A methionine on a β-strand, with a tryptophan and a group of acidic residues nearby, marked the binding site on the target, a Cupin 2 conserved barrel domain-containing protein from Alphaproteobacteria.

Target sequence: MILDVSGISSDALVKYHKLYSDPDGESHWKIVEVPLEEKSFAPPAKSIEVSRPDAVRQMLFLRLRAGWNEPVHPTPVAQKLICLAGAVRVTTSDGMCQDIGPGDVWHMQDTHGKGHHTVVTSDCDFEAVIIQYD

Starting minibinder, 89 residues: SKRAKARTMRRVDSGLITISSKVNDKIDEKFAPLSKMEEEAAGGGKLSEAERAQIQAKKNELRKIREAHRKKIVAERAKLVALVDKAFQ

The two are predicted to dock like this:
Amino acid sequence: MILDVSGISSDALVKYHKLYSDPDGESHWKIVEVPLEEKSFAPPAKSIEVSRPDAVRQMLFLRLRAGWNEPVHPTPVAQKLICLAGAVRVTTSDGMCQDIGPGDVWHMQDTHGKGHHTVVTSDCDFEAVIIQYD
Amino acid sequence: SKRAKARTMRRVDSGLITISSKVNDKIDEKFAPLSKMEEEAAGGGKLSEAERAQIQAKKNELRKIREAHRKKIVAERAKLVALVDKAFQ
């Protein structure tokens, strides 16, 4: 392999998909870039790049079966979802559609308003980790 | 080419989300002073009848601007969907 990884810039930013409500209760999608800072984490290992930490109340695993298609609803508690397997299509009340699949992070923050619609679009079940905040 | 069509639609939707979020940010920025006034009024601020009417007029303007933006984006998406459908028929 002739790739020279020493010269590859780390321009690529960690991103997540934010679903939020505006003051009129309309839900929207936004791509959020997460700044990372170099920090020593586990000497003697080299420094890593980390984001500002967030306090977490709890985490859980969830599964939506293939064919999941349930009524529009807002998110009851602000949370992040990390997709492990499968895929969903999530439609905000403004009409935008975002696919969430393995490796995507979905920050659910439409805690009021018209909400969003989630459909499992993969043939297999949708499986994810949920991180809930205080 | 079902997979190619899906990839194309994902790119379309990602681009529309990027454009729409930038416009929403600009709208929020433009109307940030209104949000401040509403917070102060909720906190027991004293507003004249004329000031309350001005706030309500500004809220109505904001609602119209947001709705107009949403309608434009929905219409643009519909056009792009039709083009993708035609290209992959």
């Amino acid at each position: 392999m002739i790739l020279d990884v020493s010269g590859i810039s780390s321009d690529a930013l960690v991103k997540y998909h934010k679903l939020y409500s505006d003051p009129d209760g309309e839900s929207h999608w936004k791509i959020v870039e997460v700044p990372l800072e170099e920090k020593s984490f586990a000497p003697p290992a080299k420094s890593i790049e980390v984001s500002r930490p967030d306090a977490v109340r709890q985490m859980l695993f969830l599964r939506l079966r293939a064919g999941w298609n349930e009524p529009v609803h807002p998110t009851p508690v602000a949370q992040k979802l990390i997709c492990l397997a499968g895929a969903v299509r999530v439609t905000t009340s403004d009409g935008m559609c975002q696919d969430i699949g393995p490796g995507d992070v979905w920050h659910m923050q439409d805690t009021h308003g018209k909400g969003h619609h989630t459909v499992v679009t993969s043939d297999c079940d949708f499986e994810a980790v949920i991180i809930q905040y205080d | 080419s079902k997979r190619a069509k899906a990839r194309t639609m994902r790119r379309v939707d990602s681009g529309l989300i990027t454009i729409s979020s930038k416009v929403n940010d600009k709208i929020d920025e433009k109307f940030a002073p209104l949000s401040k006034m509403e917070e102060e009024a909720a906190g027991g601020g004293k507003l004249s009848e004329a000031e309350r009417a001005q706030i309500q007029a500004k809220k109505n303007e904001l609602r119209k601007i947001r709705e107009a933006h949403r309608k434009k984006i929905v219409a643009e998406r519909a056009k792009l969907v039709a083009l993708v459908d035609k290209a992959f028929q």

Structures and binding effects alike came from a computational model, not from measurement.

In the starting design, binder Leu16 and Ile17 of helix 1 and Ile73 of helix 2 gathered around that methionine, target Met96. Binder Arg66 and Arg70 reached toward the acidic group, which included target Asp22, Asp24 and Glu26. Each variant was made by mutating the current lead, the best binder design up to that point, and was compared with it.

## Variant 1: positions 23 and 74

Val23→Phe in helix 1 was combined with Val74→Asn in helix 2. Val23 had no lasting contact, while Val74 grazed target Asp94 and Gly95. Predicted affinity fell. Neither new residue engaged the target, and binder Arg66 stopped resting against target Pro23. The effects of the two mutations could not be separated.

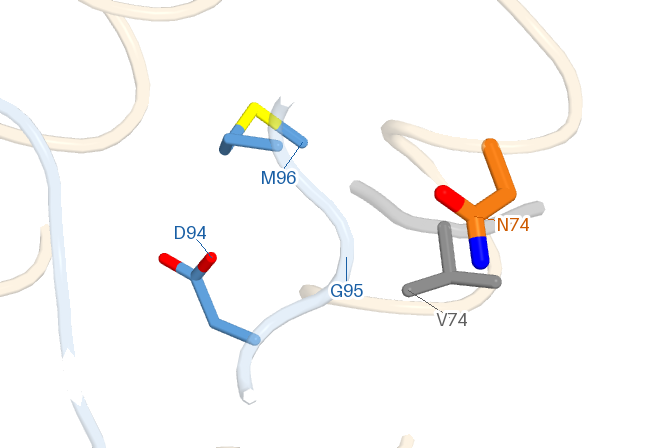
Val74→Asn is shown with the old side chain in gray, the new one in orange, and target Asp94, Gly95 and Met96 in blue. Dashes in these pictures mark polar contacts in a single prediction; the text counts only contacts that most of the models share.

## Variant 2: position 17

Ile17→Trp enlarged a helix 1 side chain that nestled against target Trp29, Met96 and Gln98. The variant was far inferior by the score. It could not be placed reliably on the target, so its contacts were unknown, but the indole may have been too bulky for the space.

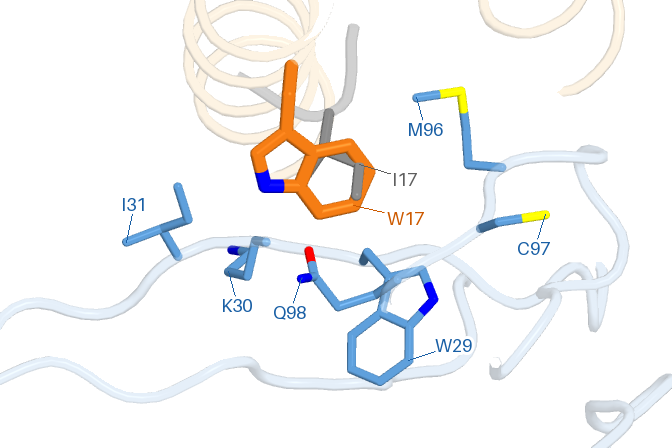
Ile17→Trp is shown among target residues including Trp29, Met96 and Gln98.

## Variant 3: position 17

Ile17→Val took one carbon from the side chain lying against target Trp29, Met96 and Gln98. This variant was expected to be a weaker binder. Its placement was also uncertain. Since valine keeps the branching and nonpolar character of isoleucine, the loss suggested that reach mattered here.

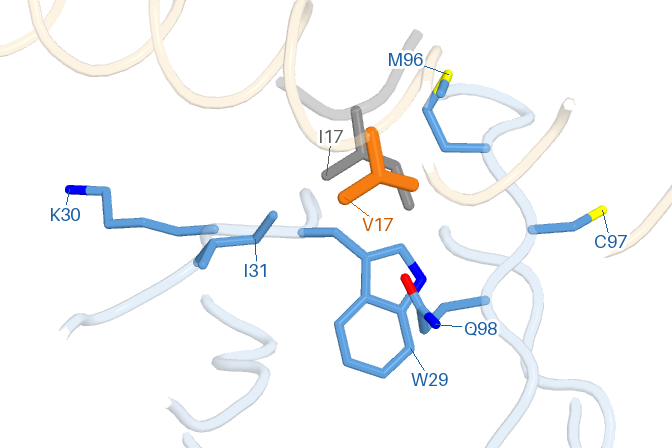
Ile17→Val is shown beside target Trp29 to Ile31 and Met96 to Gln98.

## Variant 4: position 70

Arg70→Ala truncated a helix 2 residue that lay against target Glu26 and Asp94 and formed a salt bridge with Glu26. Predicted affinity dropped. Alanine held no stable contact, and the likely cost was the removal of a positive charge from an acidic surface.

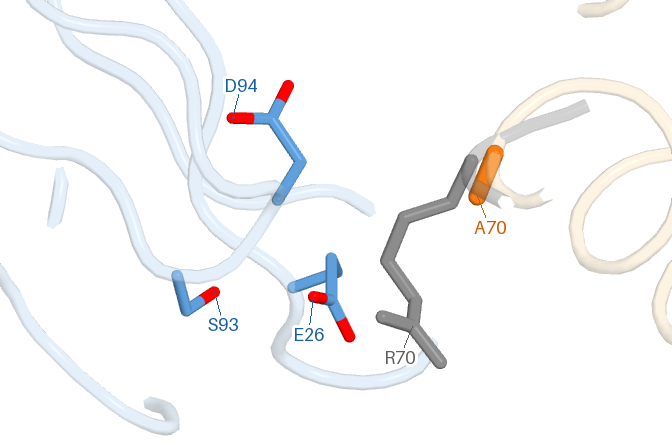
Arg70→Ala is shown with target Glu26, Ser93 and Asp94.

## Variant 5: position 17

Ile17→Asn put an amide where isoleucine had met target Trp29, Met96 and Gln98. A much weaker binder was predicted, and no dependable binding geometry emerged. Asparagine is close to isoleucine in size, so polarity was the probable cause: burying an amide is costly without hydrogen-bond partners.

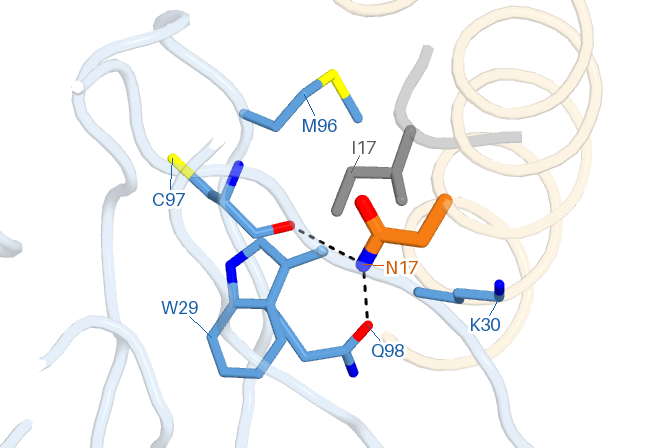
Ile17→Asn is shown with target Trp29, Lys30, Met96, Cys97 and Gln98.

## Variant 6: position 63

Arg63→Gln neutralized a helix 2 residue that only brushed target Asp24. Predicted affinity was about the same, and the starting design remained the current lead. Glutamine touched Asp24 just as lightly. Binder Arg66 lost its contact with target Pro23, and binder Arg70 its packing and salt bridge with target Glu26; why these losses cost so little was unclear.

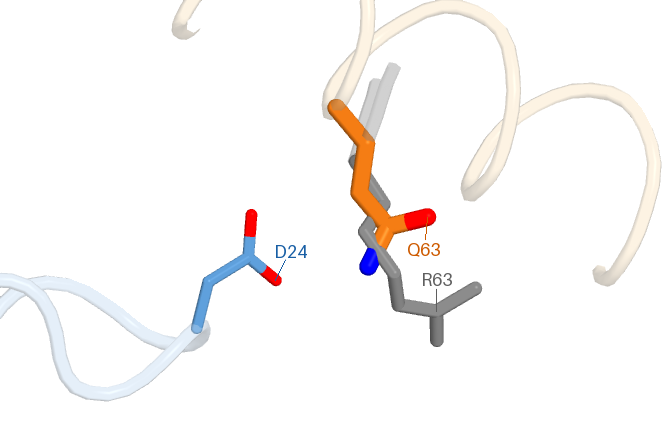
Arg63→Gln is shown beside target Asp24.

## Variant 7: position 70

Arg70→Lys exchanged the charged group that paired with target Glu26 and leaned on Asp94. Predicted affinity rose sharply, and the variant became the current lead. Lysine kept those interactions and added a hydrogen bond to the backbone of target Ser93. Its compact ammonium group probably fitted this spot better than the broad guanidinium of arginine. The gain came despite the nearby positive charge of target Lys114 and the loss of a salt bridge between binder Arg10 and target Asp99.

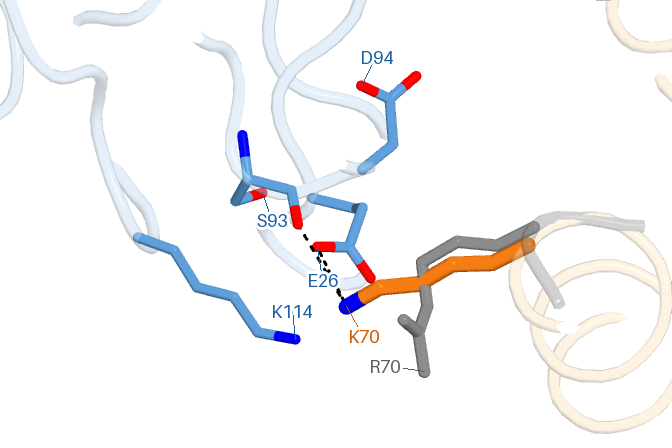
Arg70→Lys is shown with target Glu26, Ser93, Asp94 and Lys114.

## Variant 8: position 73

Ile73→Met altered the helix 2 residue resting on target Met96. The variant was superior by the score and was carried forward with Lys70. Methionine retained the Met96 contact, and binder Ser21 settled against target Lys30, as it had in the starting design. A longer, more flexible side chain may have moulded itself better to the same partner.

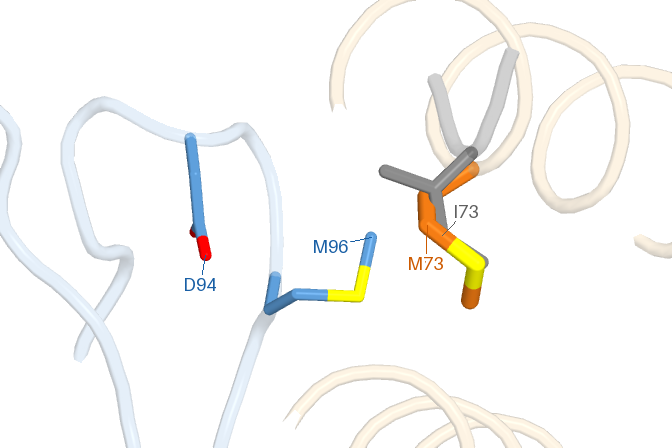
Ile73→Met is shown with target Asp94 and Met96.

## Variant 9: position 63

Arg63→Lys changed a residue that, in the current lead, formed a salt bridge with target Asp24. Predicted affinity held level, so arginine stayed. Lysine lay against Asp24 without the bridge, which suggested, as glutamine had, that this position was tolerant.

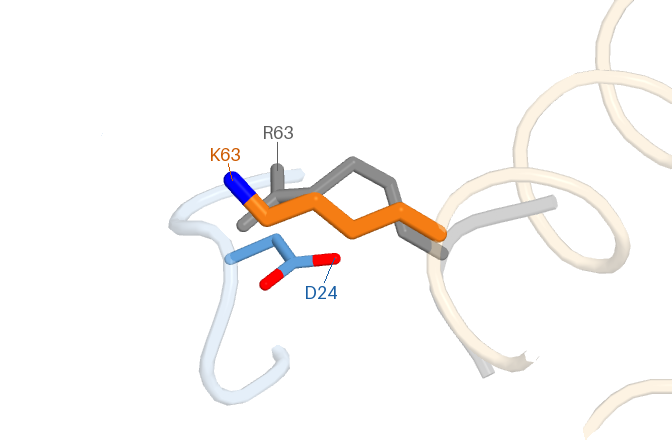
Arg63→Lys is shown beside target Asp24.

## Variant 10: position 66

Arg66→Pro replaced a helix 2 side chain that sat against target Asp22 and formed salt bridges with both Asp22 and Asp24. The result was inferior by the score. Proline made no persistent contact. Elsewhere, binder Arg10 left target Asp99 to pair with Asp104, and binder Asn24 drew up against target His28. Either the lost charge pairs or proline's tendency to distort helices could have been responsible.

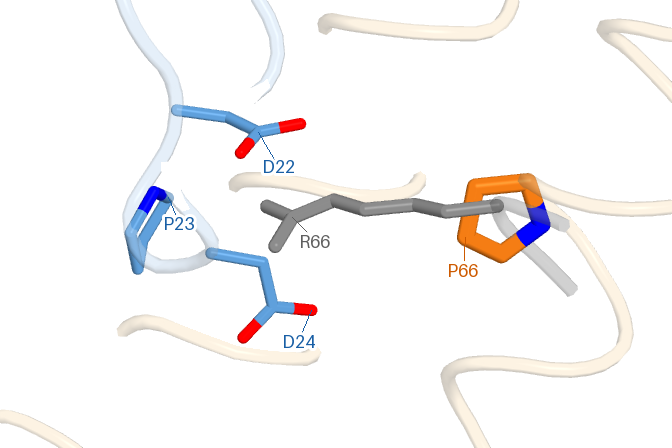
Arg66→Pro is shown with target Asp22, Pro23 and Asp24.

## Variant 11: position 67

Glu67→Gln removed a negative charge from a helix 2 residue with no regular partner on the target. The variant was comparable by the score and was not retained. Glutamine only skimmed target Glu26, so the position was probably too peripheral for its charge to count for much.

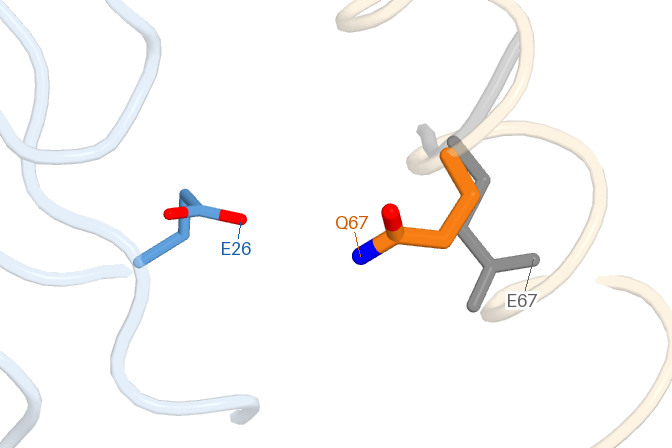
Glu67→Gln is shown beside target Glu26.

## Variant 12: positions 17 and 74

Ile17→Leu was paired with Val74→Lys. Ile17 had contacted target Trp29, Met96 and Gln98, whereas Val74 just reached Asp94. Predicted affinity fell steeply. Leucine still met Trp29 and Gln98 but missed Met96, Lys74 found no stable partner, and binder Arg66 lost its salt bridge to target Asp24. A poorer shape at position 17 would agree with the earlier substitutions there, although Val74→Lys may also have contributed.

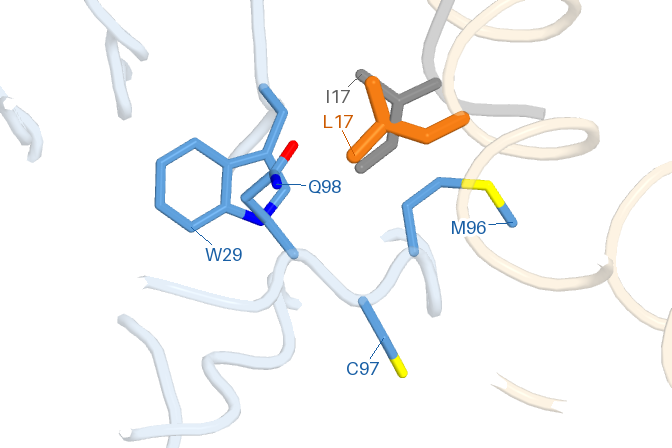
Ile17→Leu is shown with target Trp29, Met96, Cys97 and Gln98.

## Variant 13: position 73

Met73→Val shortened the side chain lying on target Met96. The variant was expected to be a weaker binder, although valine still touched Met96 and binder Leu16 regained contact with it. The contacts alone did not explain this. Methionine had now outranked both isoleucine and valine, which pointed to a benefit from length or flexibility.

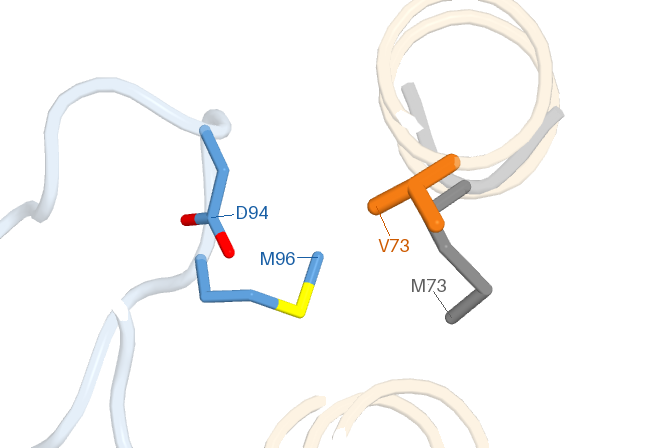
Met73→Val is shown with target Asp94 and Met96.

## Variant 14: positions 9 and 31

Met9→Gln and Phe31→Trp changed two helix 1 residues, neither in sustained contact with the target. Predicted affinity rose, and both mutations passed into the current lead. Trp31 lay against Pro23 in a target loop, while Gln9 lightly touched target Arg89. An indole packs well against a proline ring, which offered a plausible explanation, but neither mutation was tested alone.

Other contacts shifted too. Binder Arg10 traded target Asp99 for a salt bridge with Asp104, and binder Asn24 and Arg63 gained packing against target His28 and Asp24, respectively. Binder Ile17 lost contact with target Met96, and binder Arg66 lost its bridge to target Asp24.

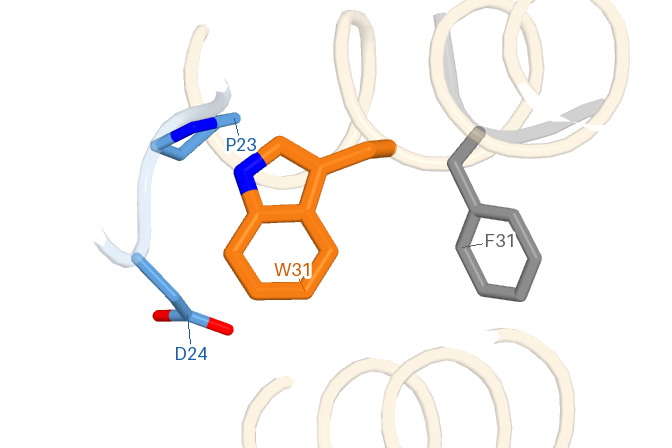
Phe31→Trp is shown with target Pro23 and Asp24.

## Variant 15: positions 66 and 70

Arg66→His and Lys70→Ala were made together. Arg66 had paired with target Asp22, and Lys70 had engaged target Glu26, Asp94 and the Ser93 backbone. By the score, the variant was inferior. Histidine lay against target Glu26 and His28, and alanine scarcely reached Asp94. Binder Ser20 gained a contact with target Met96 as binder Arg77 lost its own. Removing positive charge opposite the acidic group was the likely cause, although each mutation's share was unresolved.

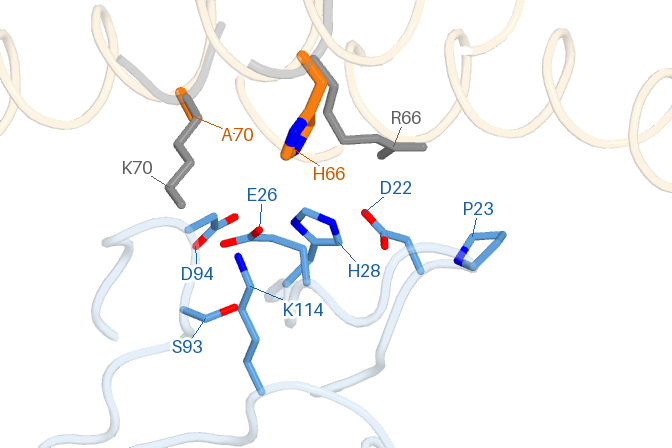
Arg66→His and Lys70→Ala are shown among target residues including Asp22, Glu26, His28, Ser93 and Asp94.

## Variant 16: position 14

Ser14→Thr added a methyl group to a helix 1 residue in faint contact with target Ile31 and Gln98. Predicted affinity was essentially unchanged, and serine was kept. Threonine grazed only Ile31, consistent with a position on the rim of the interface.

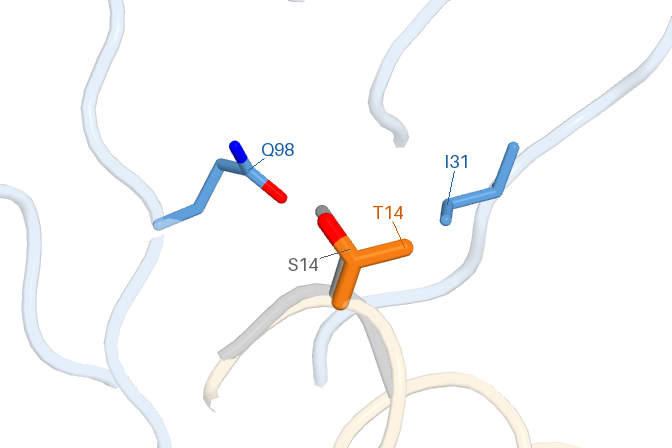
Ser14→Thr is shown with target Ile31 and Gln98.

## The final design and the preferences of the site

The best design overall was variant 14, which carried Met9→Gln, Phe31→Trp, Arg70→Lys and Ile73→Met. Its interface was modelled with confidence, and it was expected to be a much stronger binder than the starting design.

Final sequence: SKRAKARTQRRVDSGLITISSKVNDKIDEKWAPLSKMEEEAAGGGKLSEAERAQIQAKKNELRKIREAHKKKMVAERAKLVALVDKAFQ

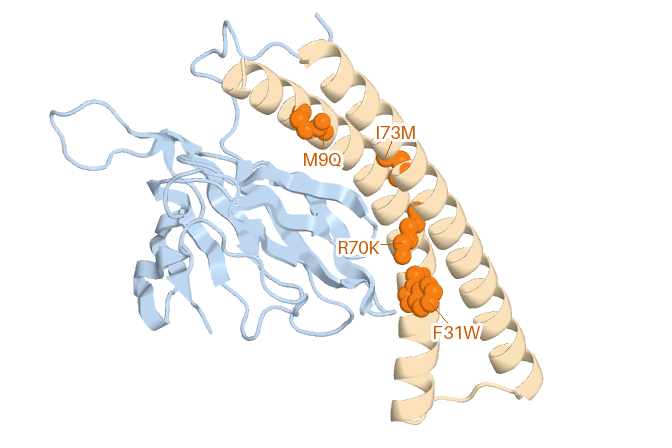
The final complex is shown with the target in pale blue, the binder in pale orange, and the side chains that differ from the start as orange spheres.

The predictions favored well-fitted nonpolar side chains over the target's strands. At binder position 17, against target Trp29 and Gln98, isoleucine outranked larger, smaller and polar replacements, and leucine fared poorly in a double mutant. At position 73, against target Met96, methionine was preferred to shorter, branched residues.

Opposite the acidic residues, the predictions favored positive charge: above all lysine at position 70, reaching target Glu26 and the Ser93 backbone, and probably arginine at 66, facing target Asp22. Tryptophan at 31, over target Pro23, was favored jointly with glutamine at 9. Positions 14, 63 and 67 tolerated the modest changes tried. The changes to avoid, on these predictions, were reshaping Ile17, shortening Met73, and stripping the charge from positions 66 and 70.